Mutating a nanobody against a Massilia Lcl C-terminal domain-containing protein

The target was an Lcl C-terminal domain-containing protein from an unclassified Massilia.

Target sequence: MLVYKFPYWICSLGLVFTCAANGSQAAGAAGWTDAGNAVLVQEGARLGWTQSDNGQELNWDEAKAHCAELGAGWRLPKVDELAAIVDKARTDGDSAACGNARCKVPPLFRLSGSWHWSGSDLKKDGAEPSPLLAWGVQLVNGSKNQTFKFMPHGARALCVRLIGSVK

Starting nanobody, numbered sequentially along the chain: QVQLQESGGGLVQAGGSLRLSCAASGYISRIYLIGWYRQAPGKEREFVAAITSDGKTEYADSVKGRFTISRDNAKNTVYLQMNSLKPEDTAVYYCAAYLRSSPVPSYWGQGTQVTVSS

The two are predicted to dock like this:
């Protein structure tokens, strides 16, 4: 457990928590705090993220279940929440490893692959859920694509929960 | 390796019907799904319909009720029956194969032109 000096938010969630800024203020760490217990806090969005993905491929239903099993409030990110963690301008040294590639996300993440499920399954027009398709994001470049819910496709899951609005 | 060959395109009057075929050959045991896509001039390629190896189907809203996707496993062929065709259905139609391990199409056909005259 590390003690951190620059909390940007109130870090008051259930388990052991620590609010910290890493000692660097580099652009790659800006807006992110390692809260301990393998949770990263995204400033401004008030989201807590699992630091690691689930480590192996899974289909969309399995991905939703993975996040739900972490406890109340945990879910797959919406597609726009997931895409927003990607910054194409990151250099390799300021990015997370993800399998044999570099994902253009904060280097605090511990990823096993690039393709990640979102919880979004709305059709392109946004009006109705698709029976077969769900959205995901390639974290190497931020591309959003729909693909088939039943196929694992090398897909991983990161999970989120809201923070600071739940006391 | 997988090869996909479309056929059945052509010119048809509005309200008419066409049946497109997508014949798959090569190492097809890994194909998990065949999808149909279309691209009109100046527009992005868009999803039309898909069928899984176990027979589940999906349709774009714009074609639901008018188009039917089916498969003949003996011929390794997927069909797109297009009824009640409209001028806005005019496009090049592509079939695409998804392999079990890929979240995006691994193979594309060359396309077949469908033209619906008013």
């Amino acid at each position: 457990m590390l003690v951190y000096k620059f909390p940007y938010w109130i870090c008051s969630l259930g388990l052991v928590f620590t609010c910290a800024a890493n000692g660097s203020q580099a652009a790659g760490a800006a807006g992110w705090t390692d809260a301990g217990n393998a949770v990263l806090v995204q400033e401004g969005a008030r989201l807590g993220w699992t630091q690691s993905d689930n480590g192996q491929e899974l289909n969309w239903d399995e991905a939703k279940a993975h996040c739900a099993e972490l406890g109340a409030g945990w879910r797959l990110p919406k597609v726009d929440e997931l895409a927003a963690i990607v910054d194409k301008a990151r250099t390799d040294g300021d990015s997370a490893a993800c399998g044999n590639a570099r994902c253009k996300v904060p280097p605090l993440f511990r990823l096993s692959g690039s393709w990640h499920w979102s919880g979004s399954d709305l059709k392109k027009d946004g009006a109705e859920p698709s029976p077969l398709l769900a959205w995901g994001v390639q974290l190497v470049n931020g591309s959003k694509n729909q693909t088939f819910k039943f196929m694992p496709h090398g897909a991983r899951a990161l999970c989120v929960r809201l923070i600071g609005s739940v006391k | 390796q997988v090869q996909l060959q479309e056929s059945g395109g052509g010119l048809v009057q509005a309200g008419g019907s066409l049946r497109l075929s997508c014949a798959a050959s090569g190492y097809i045991s890994r194909i998990y799904l065949i999808g149909w896509y279309r691209q009109a001039p100046g527009k992005e390629r868009e999803f039309v319909a898909a069928i899984t190896s176990d027979g589940k189907t999906e349709y774009a809203d714009s074609v639901k009720g008018r188009f039917t996707i089916s498969r003949d496993n003996a011929k390794n062929t997927v069909y797109l029956q297009m009824n009640s065709l409209k001028p806005e259905d005019t496009a090049v139609y592509y079939c695409a194969a998804y392999l079990r391990s890929s979240p995006v199409p691994s193979y594309w056909g060359q396309g077949t032109q469908v033209t619906v005259s008013s």

All structures and binding effects described here came from computation, not measurement.

The first trial paired L33V with E58I, and the variant was predicted to bind about as well as its parent, the starting nanobody. In the binder's CDR1 loop, Leu33 had rested against the target's Phe148 and Phe150, while the shorter valine touched Phe148 and Met151. In CDR2, isoleucine kept Glu58's contact with target Leu132 and added Phe150. The two shifts may have offset each other, or neither may have mattered much. The parent stayed as it was.

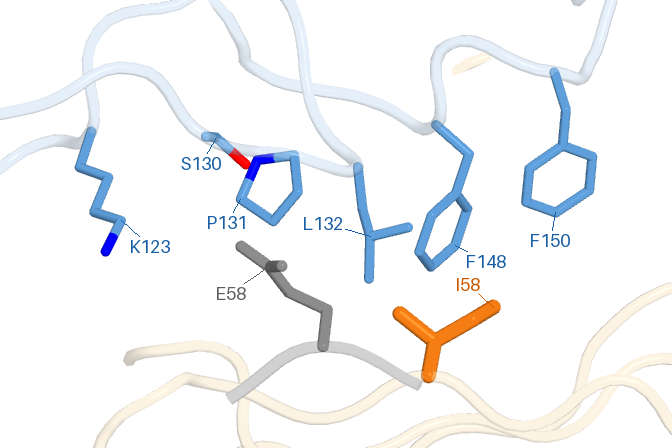
E58I near target Leu132, Phe148 and Phe150, with the old side chain in gray, the new one in orange and target residues in blue. In every panel, a dashed line is a polar contact in that particular model; only those that persist from model to model count as bonds in the text.

Grafting L33I and S102T onto the parent loosened its predicted grip. Binder Leu33 had lain against two target phenylalanines, and Ser102 in CDR3 had made a backbone hydrogen bond with target His153. The variant could not be placed reliably, so its contacts were unknown. Both replacements branch next to the backbone, which might have strained either loop.

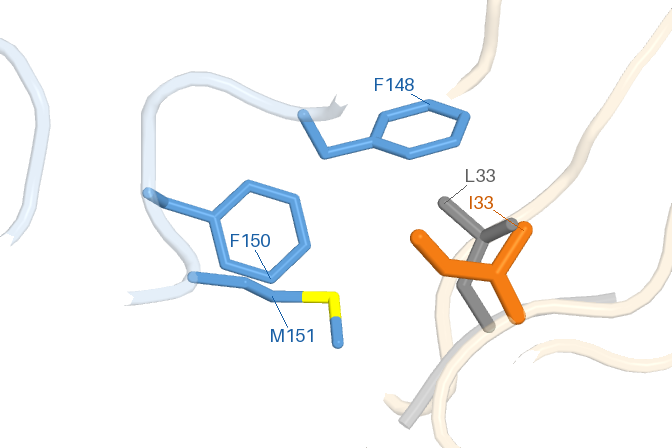
L33I beside target Phe148, Phe150 and Met151.

With Y32L and L33R, the modelled complex seemed more loosely bound. These CDR1 neighbors had together covered the target's Phe148, Phe150 and Met151. No dependable pose emerged, but removing an aromatic ring and bringing a charge to that oily patch were both plausible costs.

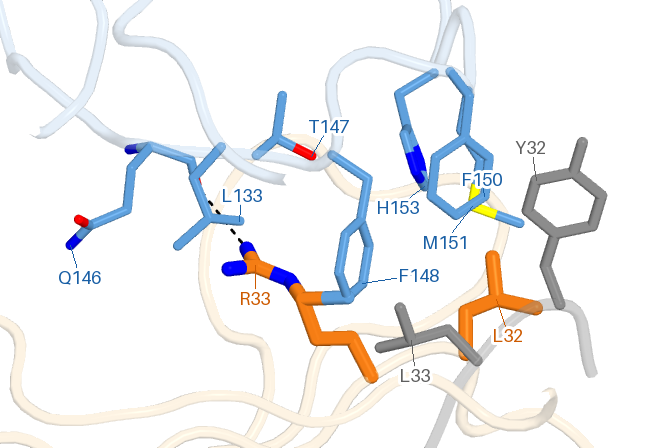
Y32L and L33R with target Phe148, Phe150, Met151 and His153.

The next pair, L33H and P103S, seemed to hurt computed binding. In CDR3, Pro103 had nestled against target Trp115, Thr147 and His153, with a backbone hydrogen bond to Thr147. Serine lacks proline's rigid nonpolar ring, and histidine is more polar than the leucine it replaced. Either could have been responsible, and the variant's position on the target was uncertain.

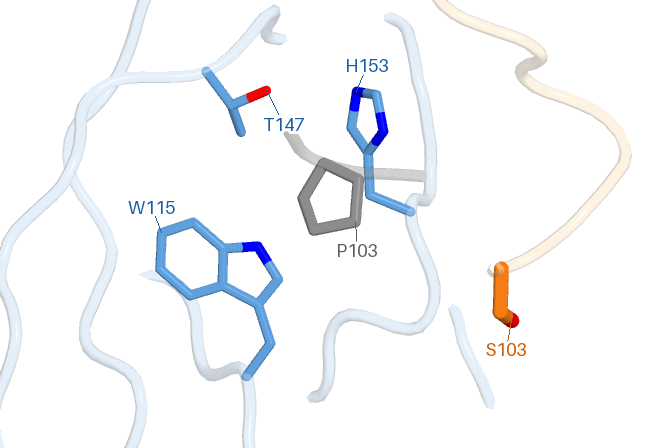
P103S laid onto the parent's pose, near target Trp115, Thr147 and His153.

Predicted engagement of the target by a variant carrying Y98L and P103E waned. Tyr98 in the binder's CDR3 had leaned on target Phe148 and Met151, so this trial removed two rings from the interface and added a charge. No clear binding mode remained to show which mattered more.

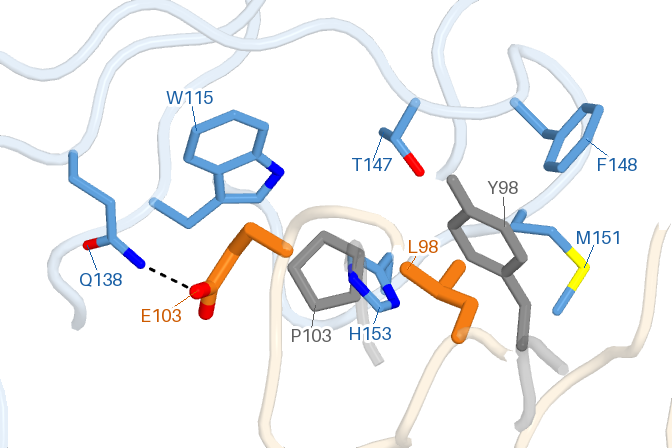
Y98L and P103E among target Trp115, Thr147, Phe148, Met151 and His153.

Binding after Y59W and P103D was computed to be worse than the parent's, with no trustworthy pose. Tyr59 in CDR2 had made no steady contact with the target, so suspicion fell more naturally on trading Pro103 for a charged residue beside target Trp115. The bulkier tryptophan at binder position 59 could not be ruled out, however.

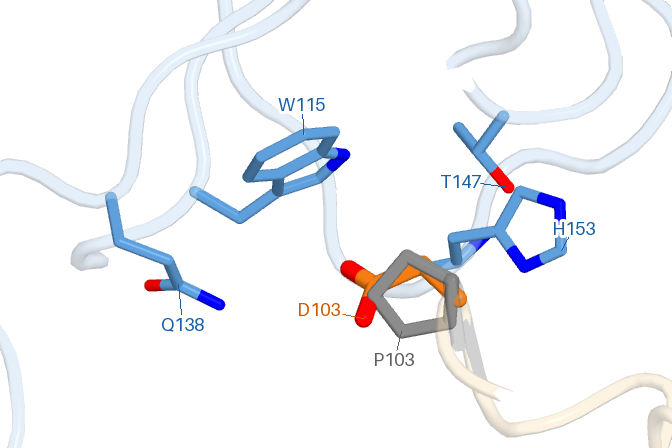
P103D overlaid on the parent's pose, with target Trp115, Gln138, Thr147 and His153.

Versus the parent, a variant with Y59R and S101A was predicted to bind worse. Binder Tyr59 had no stable target partner, and Ser101 in CDR3 had only grazed target His153. The variant's placement was unresolved, and these sparse contacts did not explain the loss.

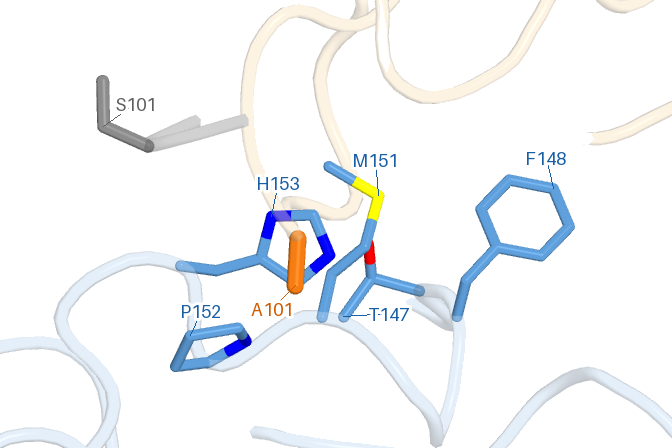
S101A on the parent's pose, near target Met151, Pro152 and His153.

Introducing R100I alone weakened the nanobody's modelled hold. Arg100 in CDR3 had only brushed target Pro152 and His153, yet the variant found no convincing pose. The contacts offered little explanation, though a branched, nonpolar isoleucine might have altered the loop's shape.

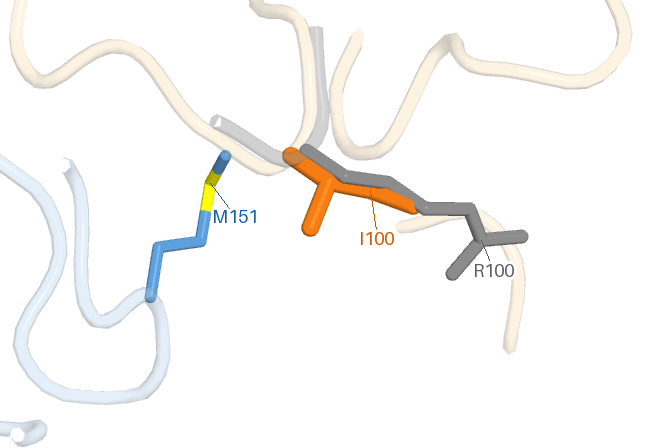
R100I set onto the parent's pose, with target Met151.

With Y98L by itself, the predicted complex seemed less tightly bound. Its geometry was uncertain, but leucine probably could not replace the broad, flat face that binder Tyr98 had offered target Phe148 and Met151. This trial also showed that Y98L was costly without its earlier partner, P103E.

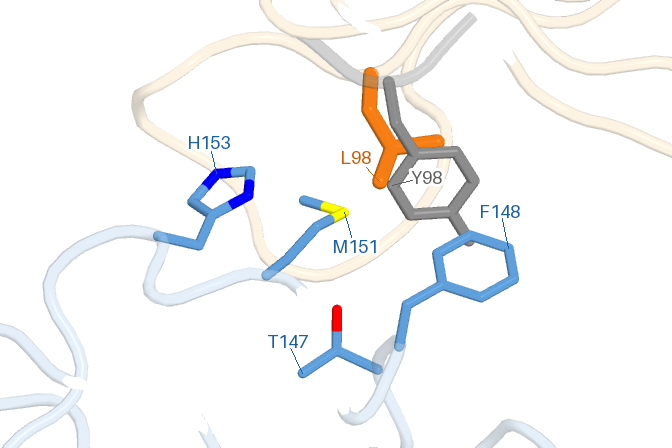
Y98L beside target Thr147, Phe148, Met151 and His153.

The Y98K mutation appeared to harm predicted binding and left no settled pose. Lysine has length but no ring, and it would have brought a charge toward target Phe148 and Met151. Together with the leucine result, this suggested that binder position 98 needed an aromatic side chain.

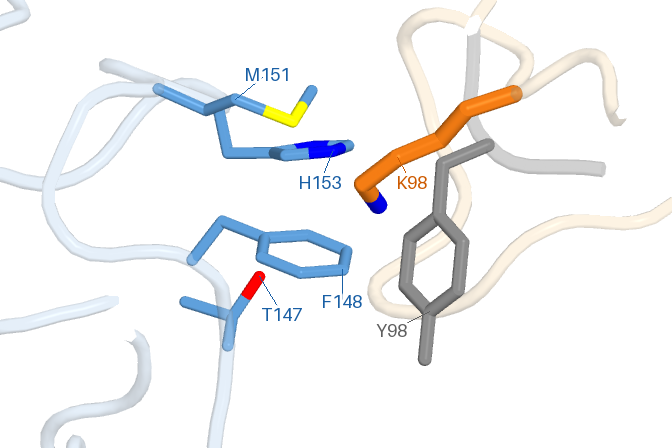
Y98K with target Thr147, Phe148, Met151 and His153.

After L33T and S101I, computed engagement of the target fell. Threonine is shorter and more polar than binder Leu33, and probably covered target Phe148 and Phe150 less well. Isoleucine added bulk where Ser101 had lightly touched target His153. The variant could not be positioned with confidence, and the two effects could not be separated.

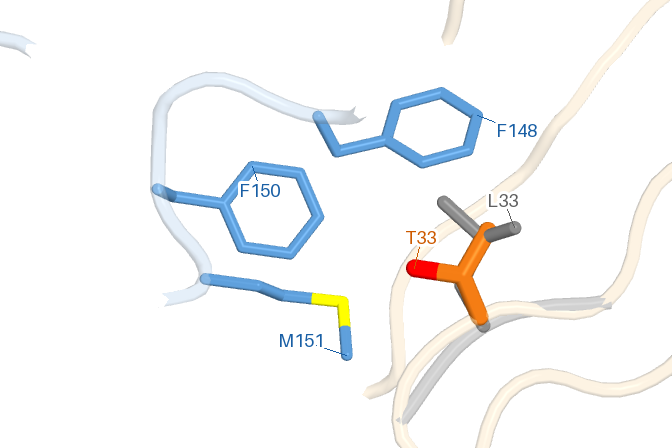
L33T laid onto the parent's pose, beside target Phe148, Phe150 and Met151.

Binding after A50E was predicted to be poorer than the parent's. The small methyl group of Ala50 in CDR2 had sat against target Phe148. Although the new contacts were undetermined, a larger, charged glutamate likely had neither room nor a polar partner at that ring.

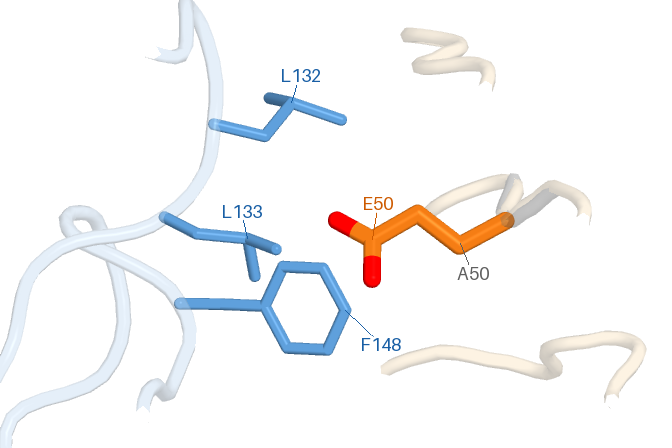
A50E overlaid on the parent's pose, near target Leu132, Leu133 and Phe148.

Versus the parent, still the starting nanobody, T52E was predicted to bind far better. Thr52 in CDR2 had pressed against target Phe150, whereas glutamate only skimmed it. The gains appeared elsewhere: binder Tyr32 reached target His153, Pro103 reached target Gly154, and Val104 met target Trp115. Meanwhile, binder Ser102 lost its backbone hydrogen bond with His153, and Pro103 lost its packing against target Thr147.

The glutamate's own contacts did not explain so large an improvement. It may have favored a slightly different seating of the nanobody, with the charge left in water. The T52E variant became the parent.

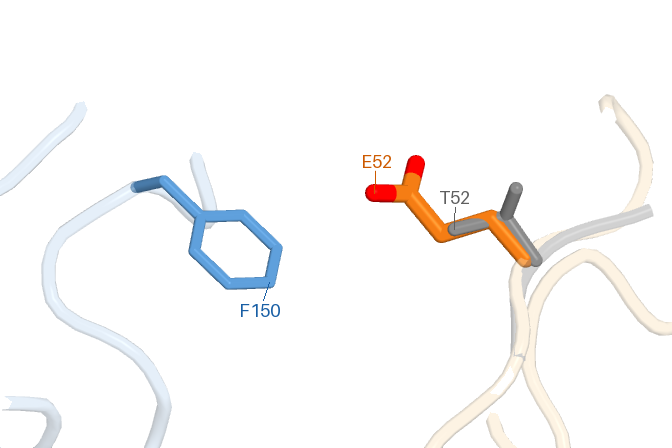
T52E near target Phe150, with the old binder laid onto the new pose.

Adding E58D and S102R to this parent greatly loosened its predicted grip. Binder Glu58 had now been lying against target Phe150, with Ser102 just reaching target His153. Aspartate is one carbon shorter and may have fallen short of the ring, while arginine may have crowded CDR3. No reliable pose was available to check either idea.

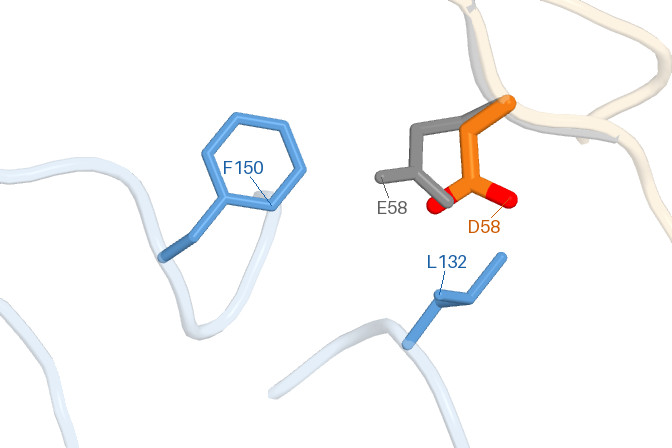
E58D on the parent's pose, with target Leu132 and Phe150.

With Y98D and R100L, the modelled complex seemed far more loosely bound, and its arrangement was unclear. In the parent, Tyr98 had covered target Phe148 and Met151, and Arg100 had formed a hydrogen bond with target His153. Aspartate replaced a ring with a small charged group, and leucine's side chain cannot hydrogen bond, so both may have contributed.

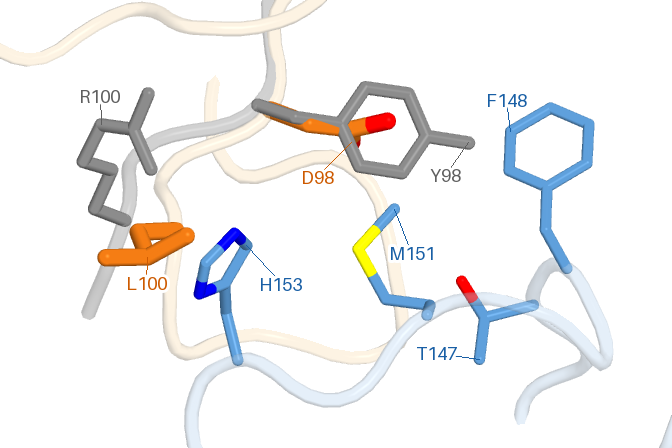
Y98D and R100L set onto the parent's pose, near target Phe148, Met151 and His153.

The combination of E58Y and Y98F seemed to help predicted binding. Binder Tyr58 kept the glutamate's contact with target Phe150 and added Leu132, a nonpolar pair well suited to an aromatic ring. Phe98 retained the contacts with target Phe148 and Met151, suggesting that the ring mattered there more than the hydroxyl. Neither mutation was tested alone, so neither could take the credit. Both were kept.

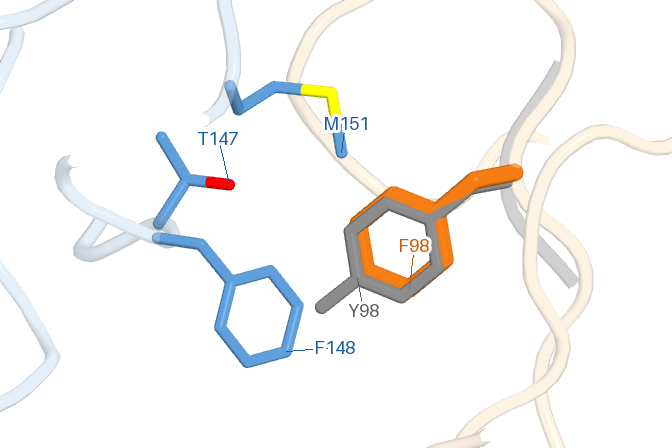
Y98F beside target Thr147, Phe148 and Met151.

The best design overall carried T52E, E58Y and Y98F. It was predicted to bind far better than the starting nanobody, and its interface was modelled with confidence.

Final sequence: QVQLQESGGGLVQAGGSLRLSCAASGYISRIYLIGWYRQAPGKEREFVAAIESDGKTYYADSVKGRFTISRDNAKNTVYLQMNSLKPEDTAVYYCAAFLRSSPVPSYWGQGTQVTVSS

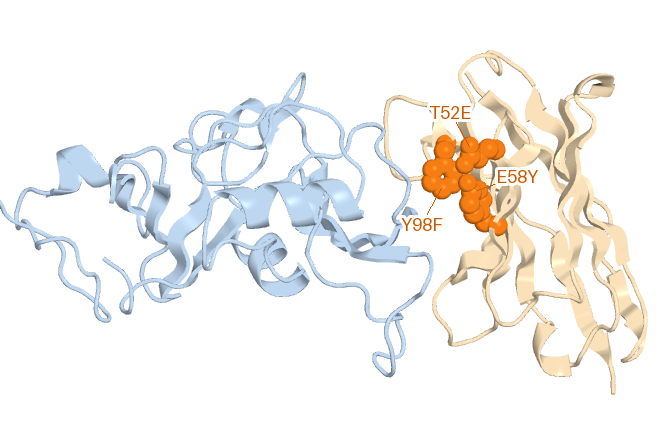
The whole final complex, with the target in pale blue, the binder in pale orange and the T52E, E58Y and Y98F side chains as orange spheres.

The predictions favored a binder that covered the target's Leu132, Phe148, Phe150 and Met151 with aromatic and nonpolar side chains: Tyr32, Leu33, Phe47, Tyr58 and an aromatic ring at position 98. In CDR3, they favored keeping Arg100 beside target His153, and Pro103 and Val104 against target Trp115. The final framework added a salt bridge from Asp61 to target Lys123 and a backbone hydrogen bond from Arg45 to target Lys124. Glutamate at binder position 52 gave the one large predicted gain, despite hardly touching the target.

The predictions disfavored a large charged residue at binder position 50, a nonaromatic one at 98 and isoleucine at 100. Polar replacements for Leu33 or Pro103 also looked worth avoiding, although that evidence came only from paired mutations.